The target is NosD, a nitrous oxide reductase family maturation protein from Candidatus Accumulibacter: MPVAAIREPGLILRLRPPLLRPARALLVAALLAALLSPLHATRAAAVPPPLQTWVDLTPTSGTLGAPLGVYAGPVVISRPIAIDGRGQITVDGGGKGTVVTLRASGVTLRGLHLKHSGDSHDGIDSGLLIENGSHNMIENNVIDNVLFGITLQG

The starting design is a 92-residue minibinder: MATIEIRLAELPDGDYPLALKDADGKRHIIVFAKRGDTLFISGVPNEPFPSFYVDRDEDGTITIEVPDVEELSEEEAEEALAAYRERLRRRR

Computed backbone of the complex, before any changes:
């Protein structure tokens, strides 16, 4: 079984074969969303509502219950919560700072579109910053229009 | 699955590109860039970022698990990394 060619004392790579994946059953994840809602004229671009409001309402070990759509960052997650945007929640940083910061362990961040961080190298403006946490799951996220993708500090 | 263990205190500053292949046969480059106490994790621009689990134990070891990736042969890995390095030379 081939292994990555990089050998450094501080970096160890181990590869395992993938197990049989029931994930191919997700080929039927065809979401025939009921699109009966928005027939109204689109207004001029308004500032998206902050996602932080919904994060603050989510209890420890809870799952965020925000409606699908576009939200403003920044977002700071300081408790173990789960967010599953199912590919339909966007967090727009508005061109300022880091879009999402994790300051907790046990966070699940799934199915989000994180975009539009600031452009400050000194600020290390990132799509996602993970500070000092353990047991964090980052799954099926799209990160674009950011200075740094994902940054780990601690 | 690929498991990457990083001891930041032992890893010299630098860029550490890793080539992986998903279940569909698509190749991905994940770059781990170490600068002091900071680890940057980036993919190739305009490509989806791989899913991963990240953990940190009490001694500061960072463990990153990337599910749903397949083996790359030595030749495949060299080819993917060579292509990545060529793209890097074209950028500023």
């Amino acid at each position: 079984m081939p292994v990555a060619a990089i050998r450094e004392p501080g970096l160890i790579l181990r590869l395992r074969p993938p197990l049989l994946r029931p994930a191919r059953a997700l080929l039927v994840a065809a979401l025939l969303a009921a699109l009966l809602s928005p027939l109204h004229a689109t207004r001029a671009a308004a500032v998206p509502p902050p996602l932080q409001t919904w994060v603050d309402l989510t209890p420890t070990s809870g799952t965020l219950g925000a409606p699908l759509g576009v939200y403003a960052g920044p977002v700071v997650i300081s408790r173990p919560i789960a967010i599953d945007g199912r590919g339909q929640i966007t967090v727009d940083g508005g061109g300022k700072g880091t879009v999402v910061t994790l300051r907790a362990s046990g966070v699940t961040l799934r199915g989000l579109h994180l975009k539009h961080s600031g452009d400050s190298h000194d600020g290390i403006d990132s799509g996602l910053l993970i500070e000092n946490g353990s047991h964090n799951m980052i799954e099926n996220n799209v990160i674009d229009n950011v200075l740094f993708g994902i940054t780990l500090q601690g | 699955m690929a498991t990457i263990e990083i001891r930041l205190a032992e890893l010299p500053d630098g860029d550490y590109p890793l080539a992986l292949k998903d279940a569909d046969g698509k190749r991905h480059i994940i770059v781990f860039a170490k600068r002091g106490d900071t680890l940057f994790i980036s993919g190739v621009p305009n490509e989806p970022f791989p899913s991963f689990y990240v953990d940190r134990d009490e001694d500061g070891t960072i463990t990153i698990e990337v599910p749903d990736v397949e083996e790359l042969s030595e030749e495949e890995a060299e080819e993917a990394l060579a292509a990545y390095r060529e793209r890097l030379r074209r950028r500023r």

The binder pairs its strands with three stretches of the target: Gly10 to Arg16, His135 to Ile138, and Ile150 to Leu152. Nothing here is measured; all structures and binding effects are a model's predictions. Each step mutates the template, meaning the best binder so far.

Q: What happens with Thr3 to Glu and Val54 to His?

A: Predicted binding is stronger, and this becomes the template. Both positions keep their backbone pairing. Glu3 adds a salt bridge to target Arg16, while His54 adds a hydrogen bond to target Asn136 and touches target Ile130 and Leu152. Either mutation could explain the gain.

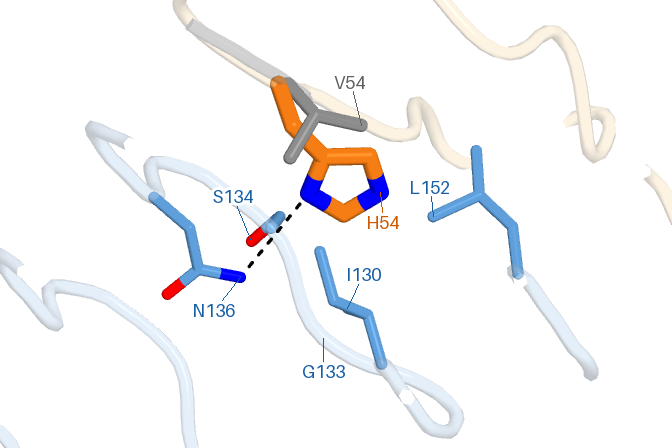
Val54 to His, with the old side chain gray, the new one orange, and target Ile130, Asn136 and Leu152 blue. Here and below, any dashes link polar atoms that lie close in one sampled model; the discussion ignores those that don't recur across predictions.

Q: How about Glu5 to Arg, Arg7 to Met, Leu11 to Met and Glu71 to Lys?

A: Predicted binding is about the same, so the template stays. Position 5 trades its salt bridge with target Arg14 for a like-charge encounter, and Met11 loses target Leu11. New packing of Met7 against target Gly10 may compensate. Lys71 still touches target Leu15.

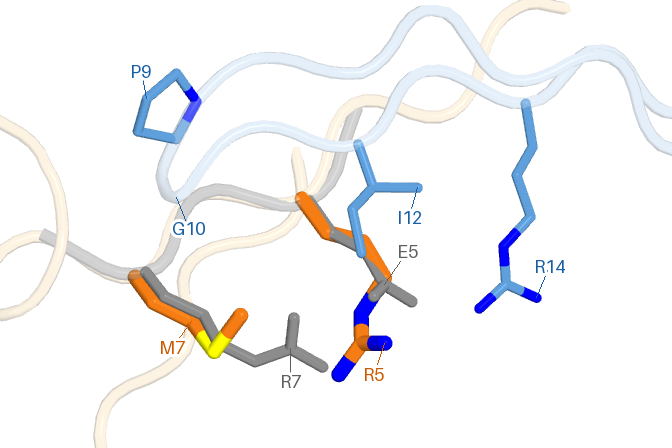
Glu5 to Arg and Arg7 to Met, near target Gly10, Ile12 and Arg14.

Q: What follows from Leu11 to Phe and Phe49 to Met?

A: This is a poorer predicted binder. Phe11 keeps the same partners. Met49 still meets target Ile143 and Ile150 but loses a backbone hydrogen bond to target Asn141, so the ring may help position this loop.

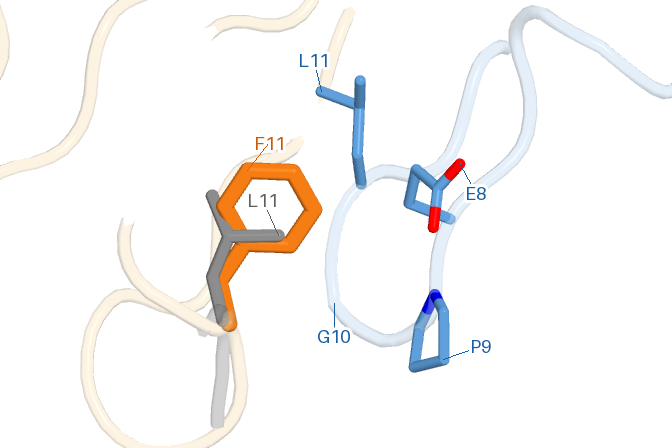
Leu11 to Phe, beside target Gly10 and Leu11.

Q: And Leu11 to Met, Phe49 to Leu, Glu70 to Phe and Glu71 to Gln?

A: Predicted binding weakens. Leu49 loses target Asn141 and Ile143, and Met11 loses target Gly10. Phe70 reaches target Pro18, apparently too little to compensate, while Gln71 retains target Leu15.

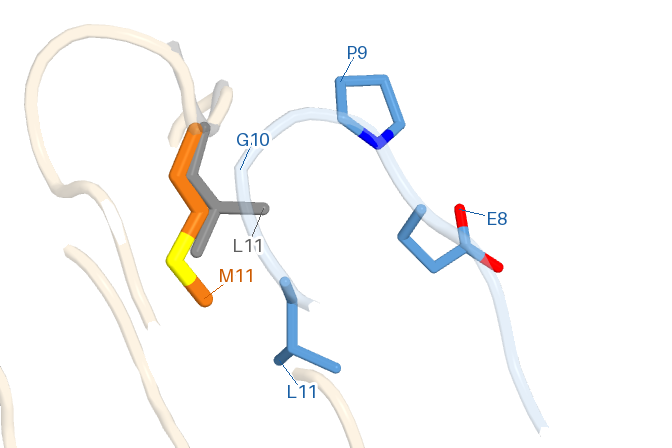
Leu11 to Met, beside target Glu8 through Leu11.

Q: What do Tyr16 to Phe, Ile41 to Leu, Phe52 to Met and Arg56 to Glu do?

A: They make a poorer predicted binder. Leu41 stops packing against target Ile150, and Glu56 loses the hydrogen bond to target Gly154. Positions 16 and 52 keep their partners, making them less obvious suspects.

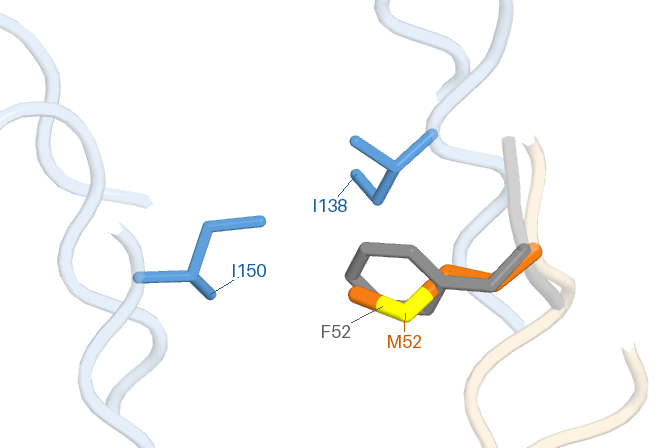
Phe52 to Met, with target Ile138 and Ile150.

Q: How does the binder fare with Pro50 to Glu and Tyr53 to Lys?

A: Predicted binding is far weaker. In the template, Pro50 grazes target Ile138 and Tyr53 lies across target His135 to Met137. The mutant cannot be placed reliably, so blaming lost ring packing or loop stiffness is conjecture.

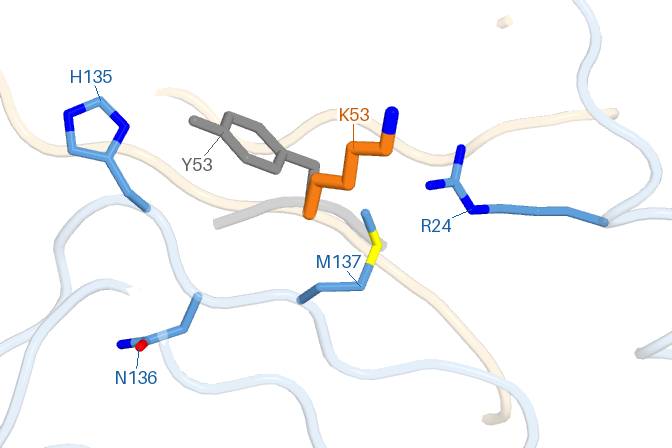
Tyr53 to Lys, with target His135, Asn136 and Met137.

Q: What about Glu5 to Asp, Glu10 to Lys, Arg56 to Glu and Ile62 to Val?

A: The result is a poorer predicted binder. Asp5 preserves the salt bridge to target Arg14, and position 10 remains peripheral. Likelier causes are the shorter Val62 scarcely reaching target Leu152, and Glu56 again losing the bond to target Gly154.

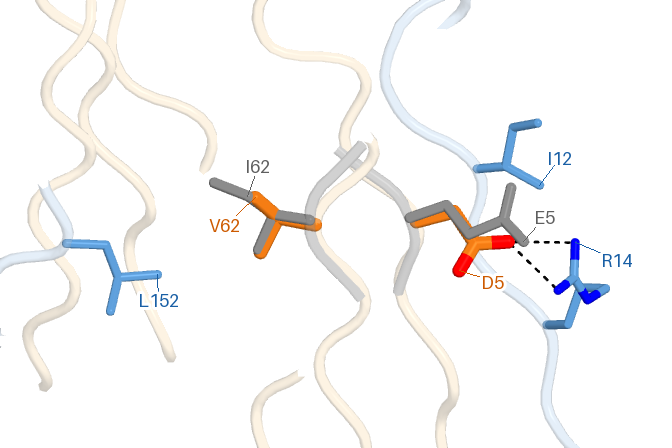
Glu5 to Asp and Ile62 to Val, with target Ile12, Arg14 and Leu152.

Q: What comes of Ile4 to Ala and Ile62 to Trp?

A: Predicted binding is weaker. Ala4 gives up most of the hydrophobic contact with target Leu11 and Leu13. Trp62 touches target Leu152 and Gln153, but binder Leu39 loses its packing on that leucine, suggesting crowding.

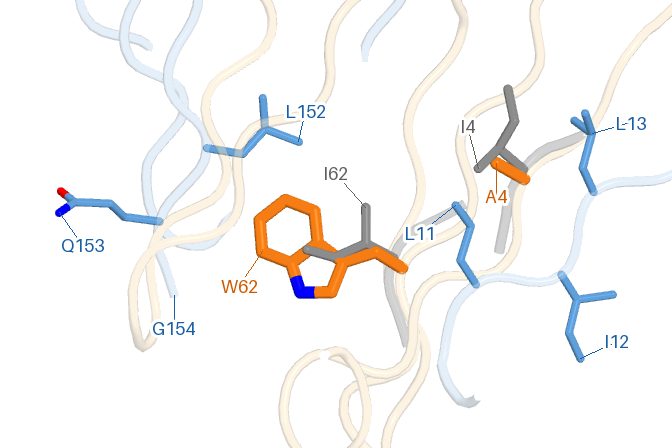
Ile4 to Ala and Ile62 to Trp, with target Leu11, Leu13, Leu152 and Gln153.

Q: How do Phe49 to Ile and Tyr53 to Asn compare with the template?

A: They weaken predicted binding. Ile49 retains only target Ile150, and Asn53 only target Met137. Both aromatic rings seem to cover surface that these smaller replacements cannot.

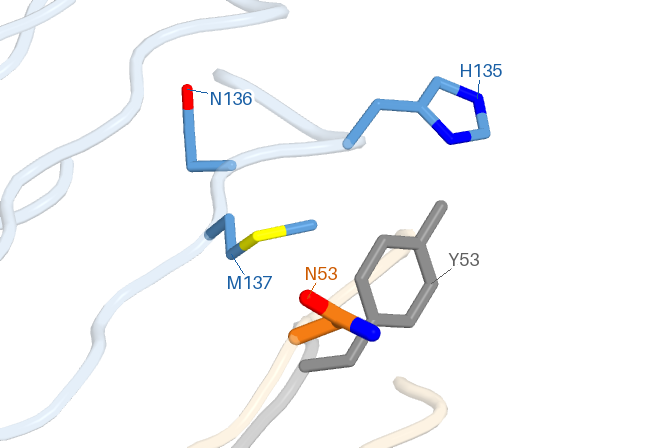
Tyr53 to Asn, beside target His135, Asn136 and Met137.

Q: What is the effect of Glu65 to Leu and Pro67 to Ala?

A: Predicted binding hardly changes, and neither is kept. Both positions have little target contact in the template. Leu65 now touches target Arg24 and Ala67 brushes target Leu27 and Val28, without evident benefit.

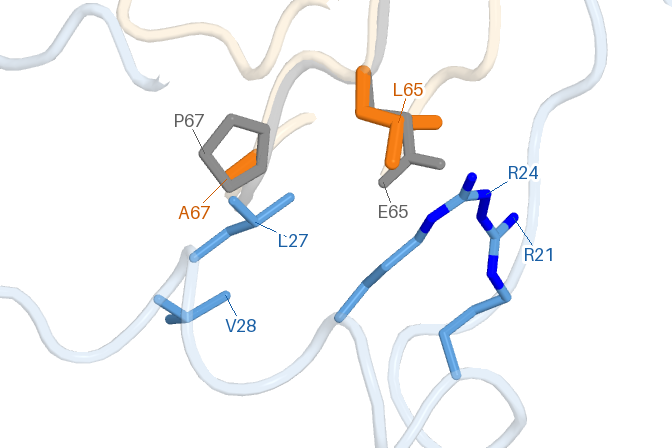
Glu65 to Leu and Pro67 to Ala, near target Arg21, Arg24, Leu27 and Val28.

Q: What happens with Glu5 to Ile, Tyr16 to Trp, His54 to Phe and Glu71 to Gln?

A: This is a much poorer predicted binder. Ile5 cannot form the salt bridge to target Arg14, and Phe54 loses the side-chain hydrogen bond to target Asn136. Positions 16 and 71 keep their partners, but the binder shifts and its Ile4 leaves target Leu11. Any of these losses may contribute.

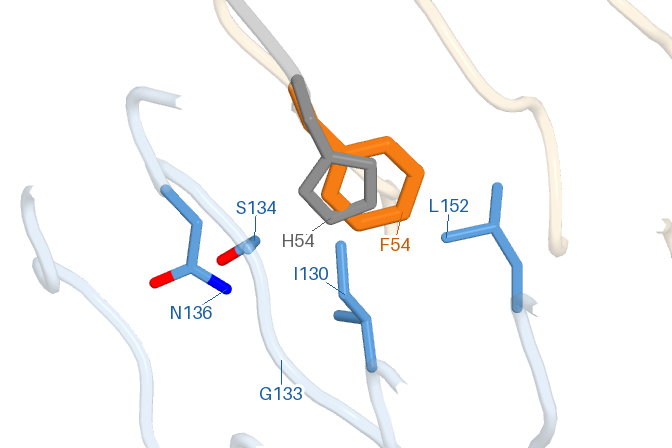
His54 to Phe, among target Ile130, Asn136 and Leu152.

Q: And with Tyr16 to Val and Phe52 to Met?

A: Predicted binding strengthens, and both mutations enter the template. Val16 still touches target Glu8 and Leu11, while Met52 loses its pairing with target Ile138 and most of its packing. The binder shifts, bringing its Pro12 onto target Pro9 and pairing its Ile41 with target Gly149. These mixed changes do not clearly explain the gain.

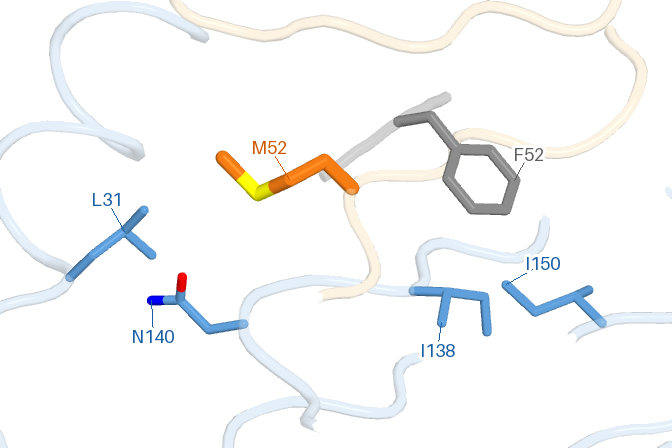
Phe52 to Met, near target Ile138, Asn140 and Ile150.

Q: What do Ser51 to Ala and Asp68 to Asn do?

A: Predicted binding becomes far weaker. Ser51 hydrogen-bonds with target Asn140 and Asn141; Ala51 lacks the hydroxyl and loses even the backbone bonds. That probably outweighs the new hydrogen bond from Asn68 to target Arg24.

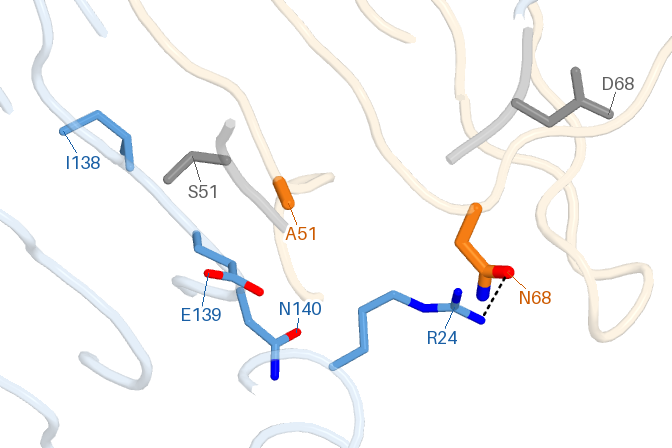
Ser51 to Ala and Asp68 to Asn, with the old binder laid onto the new pose, near target Arg24, Glu139 and Asn140.

Q: How about Glu5 to Arg with Ser42 to Ala?

A: The pair gives a much poorer predicted binder. Arg5 loses the salt bridge to target Arg14, and Ala42 the hydrogen bond to the backbone of target Gly149. Since Arg5 is tolerated in an earlier combination, the lost serine or the different context may matter.

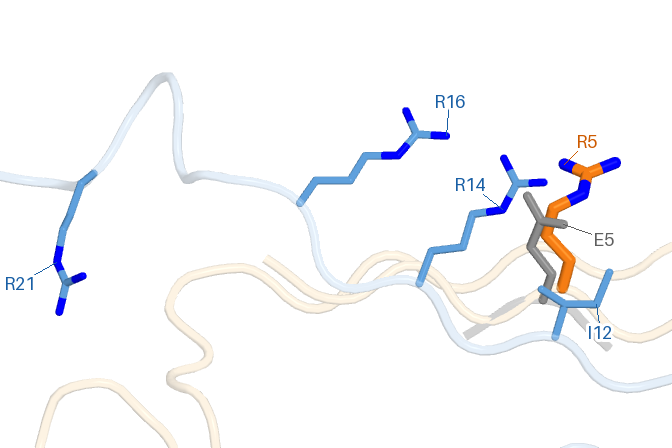
Glu5 to Arg, near target Ile12, Arg14 and Arg16.

Q: What follows from Val16 to Leu and Ser42 to Arg?

A: Predicted binding is weaker. Leu16 loses target Leu11, Arg42 makes no lasting contact, and the binder shifts. Losing the serine's bond to target Gly149 is again a possible cause.

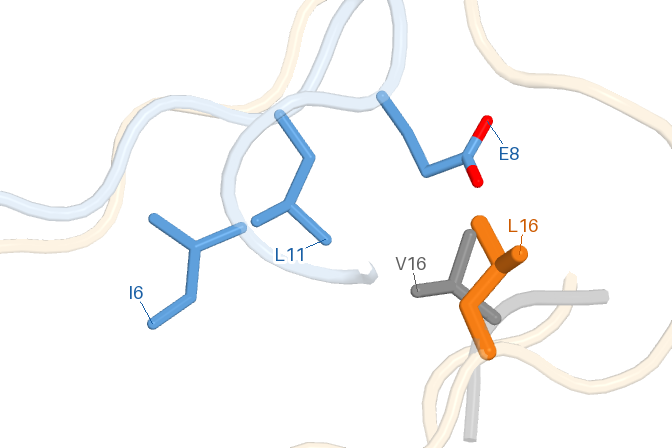
Val16 to Leu, beside target Ile6, Glu8 and Leu11.

Q: What comes of His28 to Phe, Pro48 to Arg, His54 to Ile and Pro67 to Phe?

A: This is a better predicted binder, and all four are carried forward. In the template, His54 now touches only target Met137. As the binder shifts, Ile54 restores pairing with target His135 and Asn136 and contact with target Leu152, while Phe67 takes over target Met137. Isoleucine's preference for strands may help, though no mutation is isolated. Phe28 stays out of contact, and Arg48 gives up proline's contacts with target Val142 and Asp144.

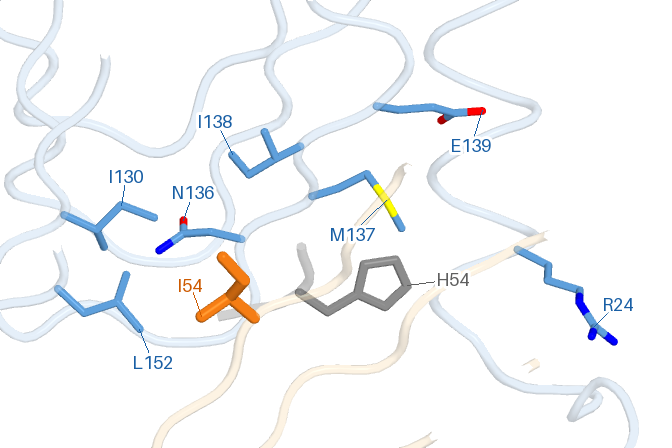
His54 to Ile, among target Asn136, Met137 and Leu152.

Q: What is the effect of Gly43 to Ile and Glu71 to Pro?

A: Predicted binding is stronger, and both are kept. Position 43 still has no stable target contact, and Pro71 still touches target Leu15, so direct contacts offer no explanation. Both may stiffen the binder, whose Asn46 gains a hydrogen bond to the backbone of target Ile143.

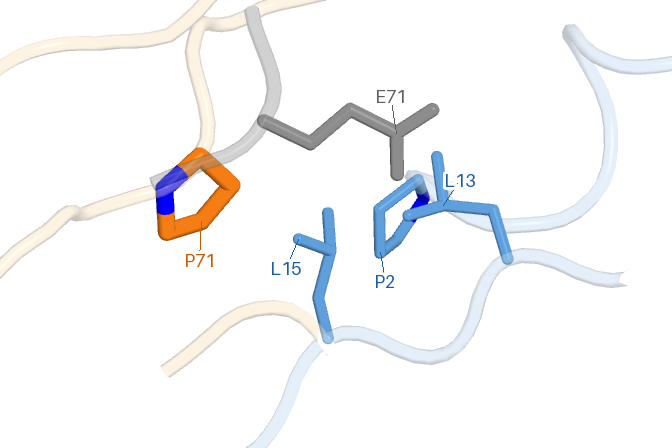
Glu71 to Pro, near target Pro2, Leu13 and Leu15.

That step yields the best design overall, a far better predicted binder than the start. It carries Glu3, Val16, Phe28, Ile43, Arg48, Met52, Ile54, Phe67 and Pro71: MAEIEIRLAELPDGDVPLALKDADGKRFIIVFAKRGDTLFISIVPNERFPSMYIDRDEDGTITIEVFDVEPLSEEEAEEALAAYRERLRRRR

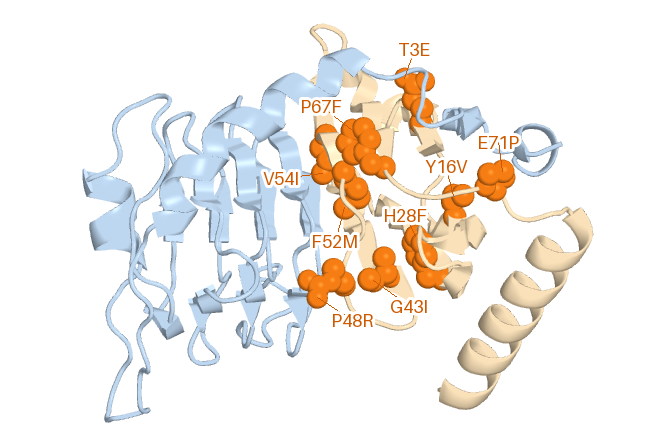
The final complex, with the target pale blue, the binder pale orange, and side chains that differ from the start as orange spheres.

The predictions favor a binder that pairs its backbone with all three target stretches and matches their side chains. Along the first, they favor acidic binder residues at 3 and 5 opposite target Arg16 and Arg14, with hydrophobic Ile4 against target Leu11 and Leu13. Around the second, they favor aromatic binder residues at 49 and 53, a hydrogen-bonding serine at 51, and a residue such as isoleucine at 54 that maintains pairing. At the third, aliphatic binder residues Leu39, Ile41, Ile54 and Ile62 gather around target Leu152.

The predictions disfavor designs that remove the rings at binder positions 49 or 53, replace Ser42 or Ser51, shrink Ile4, resize Ile62 or put glutamate at 56. Each of these mutations comes with others, so their individual costs remain inferences.